Edits to a minibinder against 3-hydroxybutyryl-CoA dehydrogenase

Target, 3-hydroxybutyryl-CoA dehydrogenase: MKLEDVKKIAVIGSGAMGNGIAQVCAQAGIKAVMVDIKQEFIDKGMATINKSLDTLVSKGKMTAEKKAEVIGNLSTSLNNAEAVKDVQVIIEAVPEIMSLKKTVCAEICAAAPADALFASNTSTMSISPRGPSMGVPGLGR

Starting binder: QYHDLNFKFEFEIIFKSGRKVLLIIERRNGRIRVYTKDPLNDYEREFIDIMRSIFELYVKQKILGLNLQ

This is the structural model for those sequences.
């Protein structure tokens, strides 16, 4: 399977990483469903995407027609199992501490196509490497 | 960049076979790298190339603020 064969992805999480991944996929012509547990979080994620696209349009980096096309590639859901029924890739873009419970992951895998790829965030972003005074790194994990 | 603006994060990739590999996304000394340390067969490499493309777009546009179309 090549990138051009990826028609739709699911992004679990609408925070900074999740809405960013959903946006860049939509800009590349890939349909993206952005999923979260509360409508408030989804609405905030969509507002962030709209503001980012409006900035691109105002700078002449994107046409208003292209923005409409990009928005047309985005959808939202409050239901993990429904969101993943027709996707080729599932990206869990939440901090590791907020990662899906094993039972929810099993439900997603059961609902998704059998050949769907699953990617799960396993770390916090590290800003710089350093050792803590107690022998354990203390920052950027 | 290495002058305190380097970053790194990781995703676990789970293939249909049940095999798991760690995908590393990092910026170091001004270079973006998306890679695995595990050997990959041709099937697995195709999926990793897809994830690389997605994460490179994300890093360039959303983290570094580059306006990619």
């Amino acid at each position: 399977m090549k990138l051009e064969d990826v028609k739709k992805i699911a992004v679990i999480g609408s925070g900074a990483m999740g809405n960013g991944i959903a946006q860049v996929c939509a800009q590349a012509g890939i349909k993206a469903v952005m999923v979260d547990i509360k409508q408030e979080f989804i609405d905030k994620g969509m507002a962030t995407i709209n503001k980012s696209l409006d900035t691109l349009v105002s700078k002449g980096k994107m046409t208003a027609e292209k923005k409409a096309e990009v928005i047309g590639n985005l959808s939202t859901s409050l239901n993990n199992a429904e969101a993943v029924k027709d996707v080729q890739v599932i990206i869990e873009a939440v901090p590791e501490i907020m990662s899906l419970k094993k039972t929810v992951c099993a439900e997603i895998c059961a609902a998704a196509p059998a050949d769907a790829l699953f990617a799960s965030n396993t770390s916090t972003m590290s800003i710089s490497p350093r050792g803590p005074s107690m022998g354990v790194p203390g920052l950027g994990r | 960049q290495y002058h305190d603006l380097n970053f790194k994060f990781e995703f676990e990739i789970i293939f249909k076979s049940g095999r798991k590999v760690l995908l590393i996304i990092e910026r170091r000394n001004g270079r973006i790298r998306v890679y695995t340390k595990d050997p990959l067969n041709d099937y697995e490499r195709e999926f990793i190339d897809i994830m690389r493309s997605i994460f490179e777009l994300y890093v360039k546009q959303k983290i570094l603020g580059l306006n990619l179309q």

Nothing here is measured; every structure and outcome is a computed prediction.

What does p.Ile63Tyr, in the binder's helix, do to the starting design?

Prediction: It strongly destabilizes the complex. Ile63 rests against target Met125, whereas tyrosine finds no steady partner, and the backbone hydrogen bond from binder Lys8 to target Ser126 disappears. The larger ring probably fits poorly here. The starting design remains the template, the best design so far, from which each mutant is made.

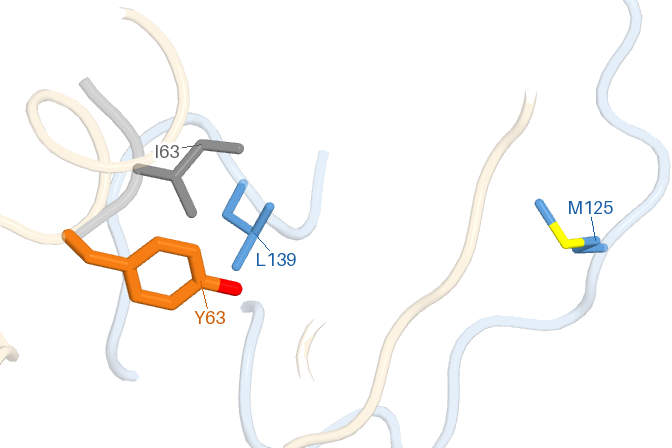
The p.Ile63Tyr site, with the old side chain gray, the new one orange, and target Met125 and Leu139 blue. Dashes in these pictures mark polar contacts in a single prediction; the text counts only contacts that most of the models share.

How does p.Phe9Tyr, in the binder's strand, fare?

Prediction: The complex is destabilized. The ring keeps target Met17 but trades Met125 for Thr124, while binder Phe11 loses target Ile91. An added hydroxyl may be unwelcome beside the nonpolar methionines.

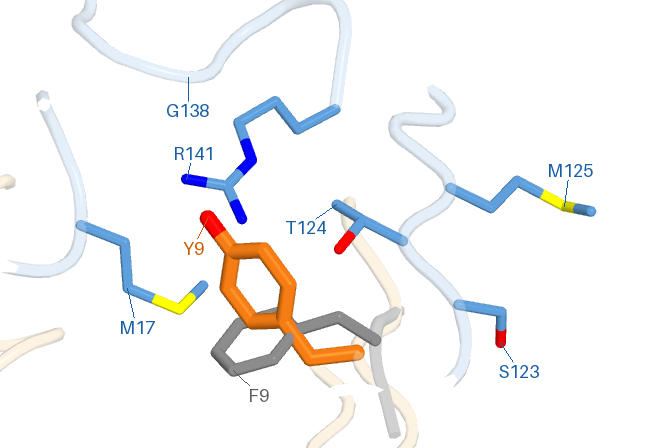
The p.Phe9Tyr site with target Met17, Ser123, Thr124 and Met125.

What follows from p.Phe11Asp, further along that strand?

Prediction: This mutant greatly destabilizes the complex. Phe11 nestles among target Met17, Ile91, Ala119, Ser120 and Asn121. Aspartate holds none of them, and the binder adopts a different pose. A short, charged side chain is presumably a poor filler for this largely hydrophobic site.

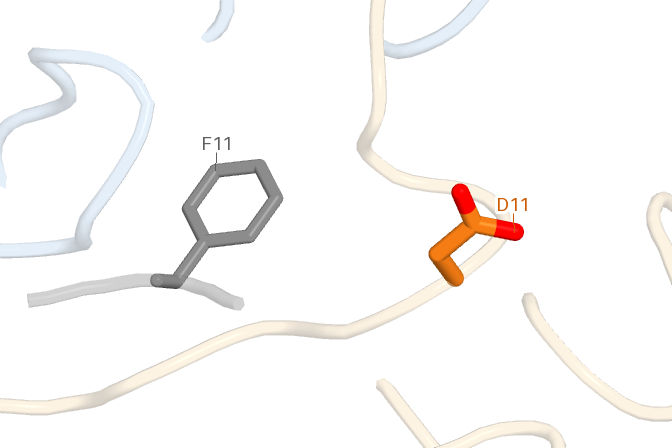
The p.Phe11Asp site, with the template laid onto the mutant's pose.

What happens with p.Lys8Tyr + p.Gln61Leu, in the strand and helix?

Prediction: Together they destabilize the complex severely. Position 8 loses its backbone bond to target Ser126. Leu61 touches target Gln23 and Val24 but cannot make glutamine's hydrogen bond to target Gln27. The pose shifts, and binder Glu10 unpairs from target Thr122. This mutant cannot apportion the damage between its edits.

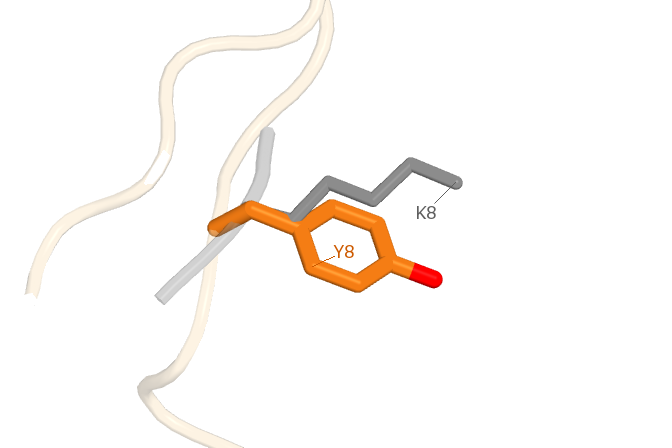
The p.Lys8Tyr site, with the template laid onto the double mutant's pose.

And p.Lys8Tyr alone?

Prediction: It destabilizes the complex, though less than the pair. Tyrosine reaches target Gly131 and Pro132, the Ser126 bond is again absent, and the pose shifts. The ring may draw the strand out of alignment, and the comparison suggests that Leu61 adds a cost of its own.

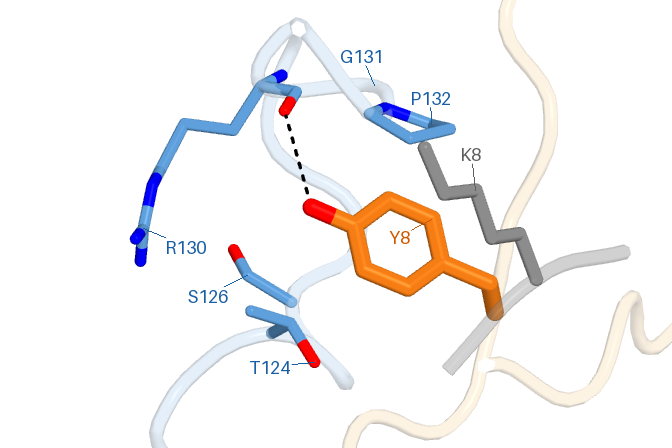
The p.Lys8Tyr site with target Ser126, Gly131 and Pro132.

What is the effect of the strand edit p.Glu12Thr?

Prediction: Stability is about the same. Threonine preserves the backbone pairing with target Ser120 and adds a hydrogen bond to target Thr122. That bond brings no evident gain, perhaps because it merely replaces bonds to water.

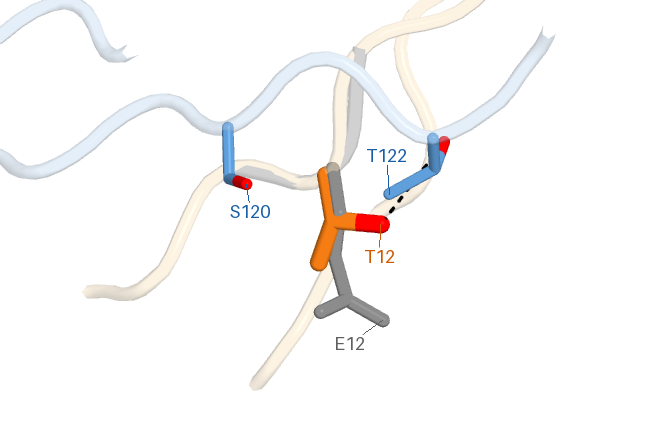
The p.Glu12Thr site with target Ser120 and Thr122.

How does the complex respond to p.Phe7Thr + p.Phe9Gln?

Prediction: It is sharply destabilized. Both strand phenylalanines lie against target Met125, and Phe9 also meets target Met17. Thr7 only grazes target Ser126, and Gln9 hardly reaches target Met17, Ser123 and Thr124. Lost hydrophobic cover over the methionines is a likely cause, though neither edit is isolated.

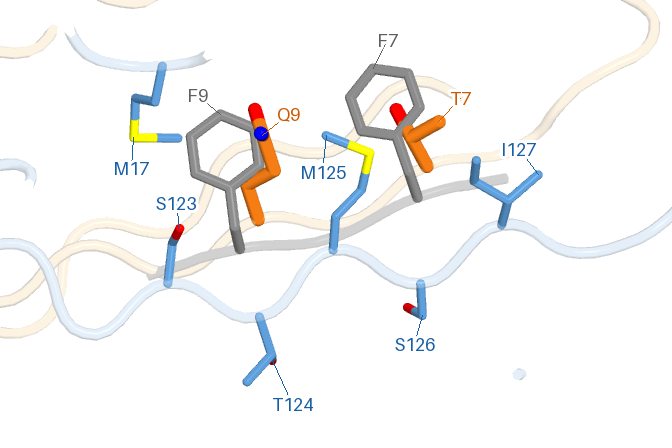
The p.Phe7Thr + p.Phe9Gln sites with target Met17 and Ser123 through Ile127.

What comes of p.Asn6Pro + p.Tyr58Phe?

Prediction: The pair destabilizes the complex. In the binder's loop, proline brushes target Ser126, Ile127 and Ser128 just as asparagine does. In the helix, Phe58 retains tyrosine's contacts with target Met17, Gly20 and Ile21. Elsewhere, binder Ile13 and Met51 lose target Leu117, but contacts at the edited sites do not explain the result.

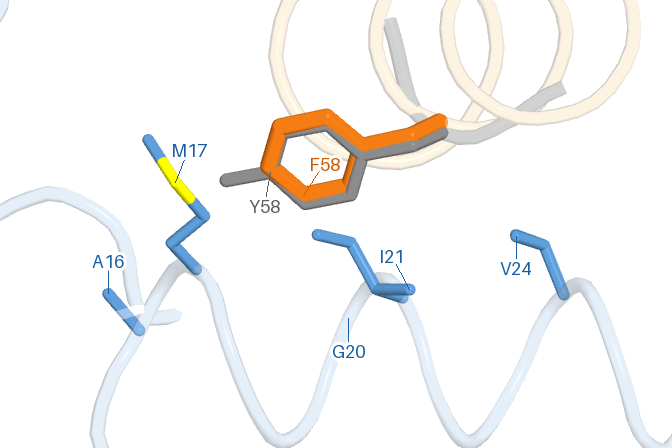
The p.Tyr58Phe site with target Met17, Gly20 and Ile21.

What does p.Gln69Glu do at the binder's C-terminus?

Prediction: It leaves stability essentially unchanged. Gln69 leans on target Lys61 and hydrogen-bonds to its backbone, while glutamate makes only glancing contact despite its complementary charge. This terminal interaction appears to contribute little.

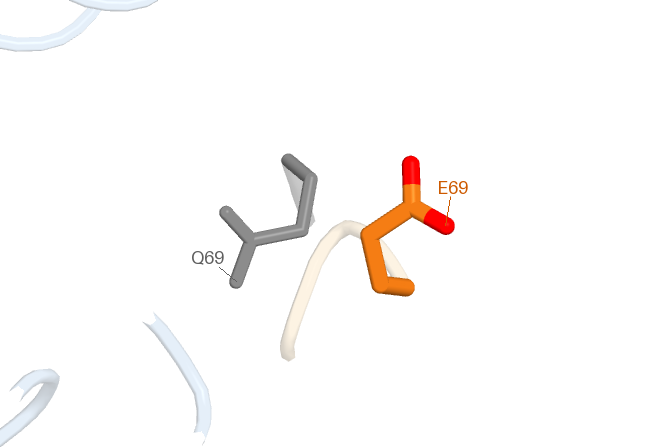
The p.Gln69Glu site, with the template laid onto the mutant's pose.

How does p.Phe9Tyr + p.Phe15Leu compare with the template?

Prediction: The complex is far less stable. Tyr9 keeps target Met125 but loses Met17, and Leu15 gives up phenylalanine's contact with target Leu117. The strand's backbone bonds to target Thr122 and Ser126 also vanish. Since p.Phe9Tyr alone costs less, shortening residue 15 probably adds to the harm.

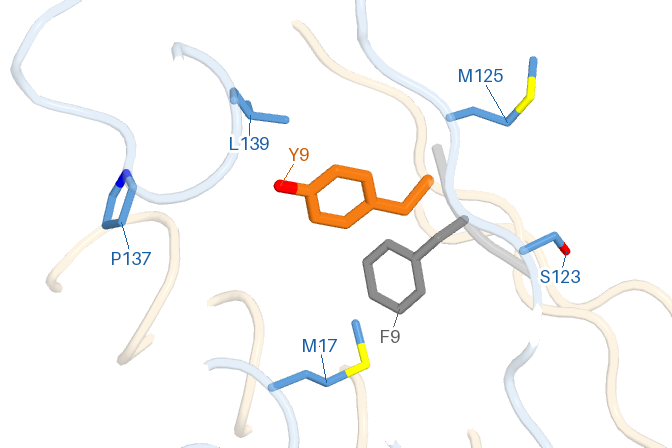
The p.Phe9Tyr site in the double mutant, with target Met17, Ser123 and Met125.

What about p.Glu12Ser?

Prediction: Serine destabilizes the complex. It keeps the backbone bond to target Ser120 and touches Thr122, but binder Glu10 loses a hydrogen bond to that threonine and binder Phe47 leaves target Met1. Threonine is tolerated at position 12, so lost charge alone is an unlikely cause; serine's weaker preference for strands may matter.

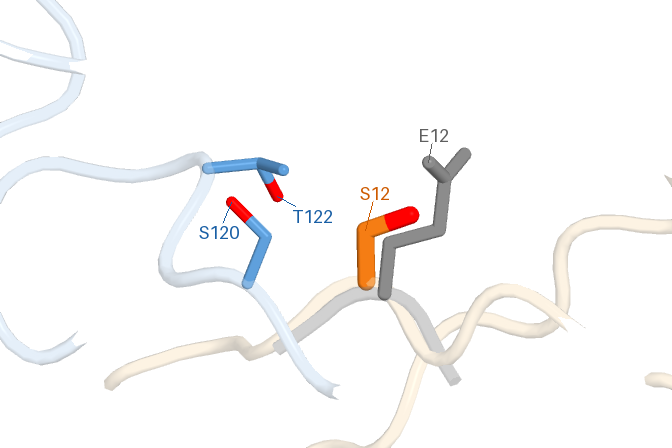
The p.Glu12Ser site with target Ser120 and Thr122.

What results from p.Phe9Arg + p.Phe11Val?

Prediction: A large destabilization follows. Arg9 loses target Met125 and only skims Met17 and Ser123. Of the cluster around Phe11, valine retains just a faint touch on target Asn121. The pose shifts and the bond to target Ser126 breaks, plausibly because neither a charged chain nor a small one replaces an aromatic anchor.

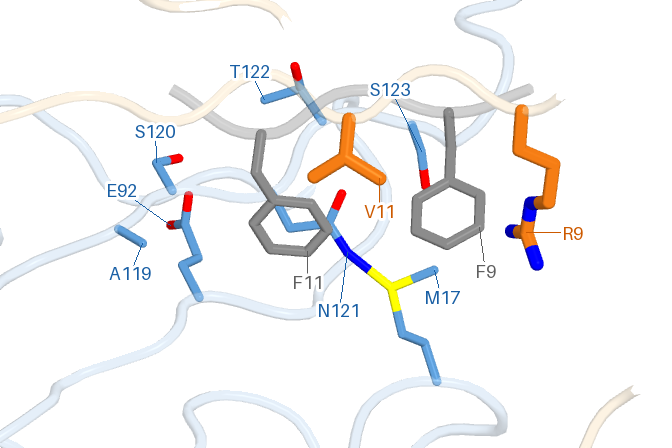
The p.Phe9Arg + p.Phe11Val sites with target Met17, Ala119, Asn121 and Ser123.

Where does p.Ile14Thr + p.Gln61Asn leave the complex?

Prediction: It is about as stable as before. Thr14 keeps the backbone pairing with target Phe118 but loses isoleucine's packing against it. The shorter Asn61 drops the bond to target Gln27 and scarcely meets Val24. These interactions seem dispensable, although a new contact between binder Ile54 and target Ile91 may compensate.

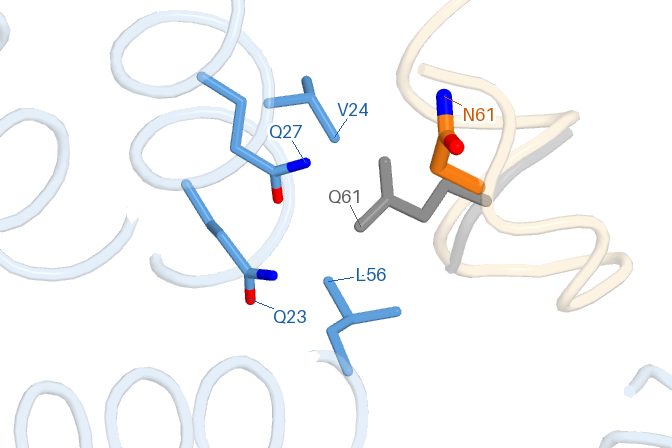
The p.Gln61Asn site with target Gln23, Val24, Gln27 and Leu56.

What do p.Phe7Leu + p.Lys8Gln do together?

Prediction: They make no appreciable difference. Residue 7 exchanges target Met125 for Ile127, and Gln8 maintains the backbone bond to target Ser126. This end of the strand seems to accept change when a nonpolar contact and the backbone pairing both survive.

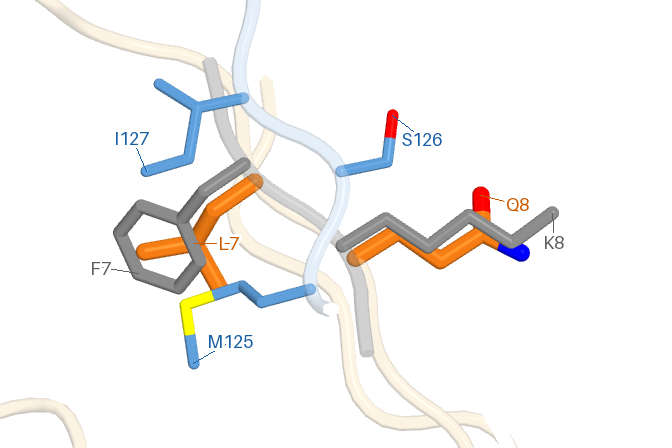
The p.Phe7Leu + p.Lys8Gln sites with target Met125, Ser126 and Ile127.

How does the helix edit p.Leu57Gln fare?

Prediction: It stabilizes the complex. Glutamine touches target Val24, as leucine does, and binder Ile54 gains contact with target Ile91. The helix may settle more favorably, but that contact also appears in mutants that bring no gain, so the cause is unclear. This mutant becomes the template.

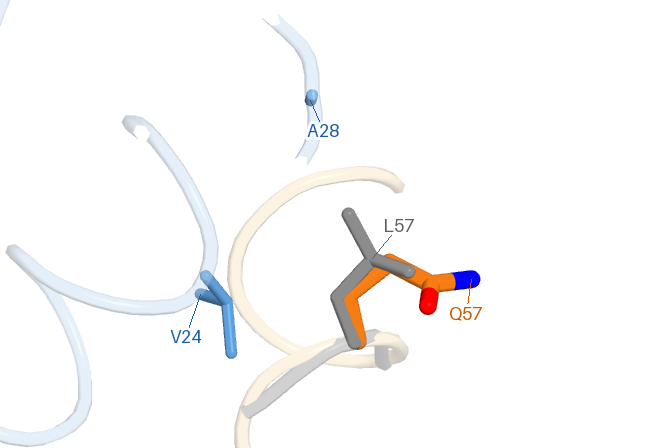
The p.Leu57Gln site with target Val24 and Ala28.

What happens when p.Asn6Asp is added?

Prediction: Stability hardly moves. In this template, loop residue Asn6 forms a backbone hydrogen bond with target Ser128, and aspartate does the same. A bond between main chains is plausibly indifferent to so similar a side chain. The edit is not kept.

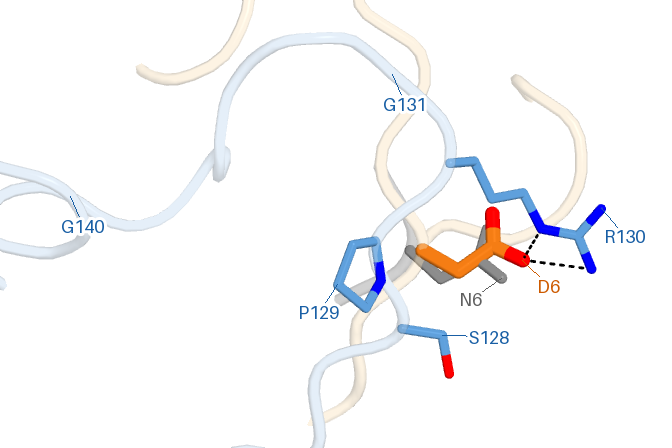
The p.Asn6Asp site with target Ser128, Pro129 and Arg130.

What is the effect of p.Phe47Trp + p.Gln57Ala, both in the helix?

Prediction: The complex is stabilized. Trp47 retains phenylalanine's contacts with target Met1 and Leu117 and extends to Gln88 and Val89. Ala57 still touches target Val24, while binder Ile54 loses target Ile91. Broader coverage by the indole ring could explain the gain, but neither edit is tested alone. Both enter the template.

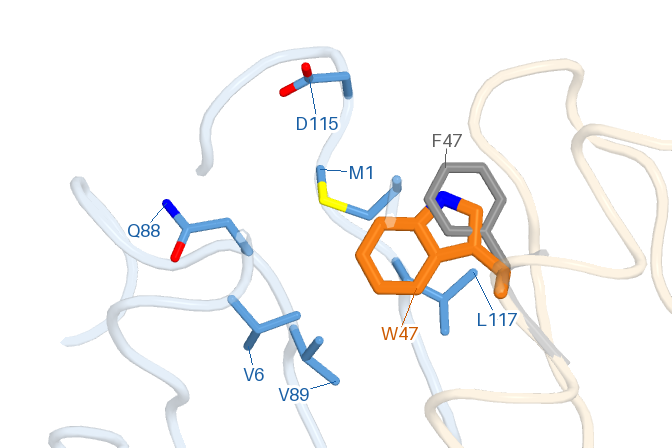
The p.Phe47Trp site with target Met1, Gln88, Val89 and Leu117.

What does p.Tyr58Phe do by itself on this template?

Prediction: It neither stabilizes nor destabilizes the complex appreciably. Either ring lies against target Met17, Gly20 and Ile21, so the hydroxyl seems unnecessary. This points to proline as the liability in p.Asn6Pro + p.Tyr58Phe, although the templates differ. Tyr58 stays.

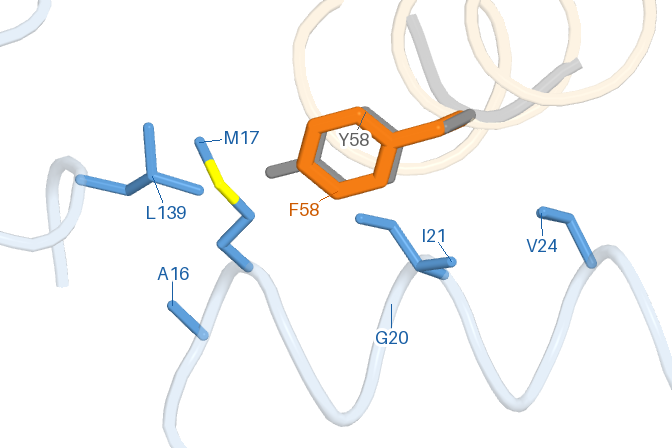
The p.Tyr58Phe site with target Met17, Gly20, Ile21 and Val24.

The best design overall carries p.Phe47Trp + p.Leu57Ala relative to the start. It is predicted to form a more stable complex than the starting binder, and its interface is modelled with confidence.

Final binder: QYHDLNFKFEFEIIFKSGRKVLLIIERRNGRIRVYTKDPLNDYEREWIDIMRSIFEAYVKQKILGLNLQ

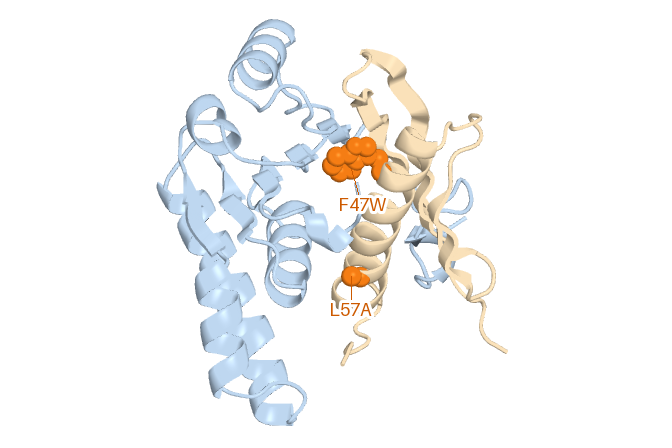
The whole final complex, with the target pale blue, the binder pale orange, and the side chains from p.Phe47Trp + p.Leu57Ala as orange spheres.

The predictions favor a binder strand whose positions 8, 10, 12 and 14 pair through the backbone with target Ser126, Thr122, Ser120 and Phe118. Between and beside these, they favor large nonpolar side chains: Phe9 against target Met17 and Met125, Phe11 among target Met17, Ile91 and Ala119, and Ile13 and Phe15 on target Leu117.

On the helix, the favored combination is tryptophan at 47, reaching target Val89 and Leu117, with alanine at 57, where glutamine also outperforms leucine. Either tyrosine or phenylalanine serves at 58, and isoleucine is preferred to tyrosine at 63. Binder Ile50, Met51 and Ile54 add hydrophobic contacts, and Lys62 bonds to target Gln23 and Ser52, though these positions are untested.

Some substitutions at binder positions 6, 7, 8, 12, 14, 61 and 69 are tolerated without gain. The predictions argue against polar, charged or smaller replacements for Phe9 and Phe11, tyrosine at 8 or 63, and serine at 12, and less directly against proline at 6 and leucine at 15 or 61.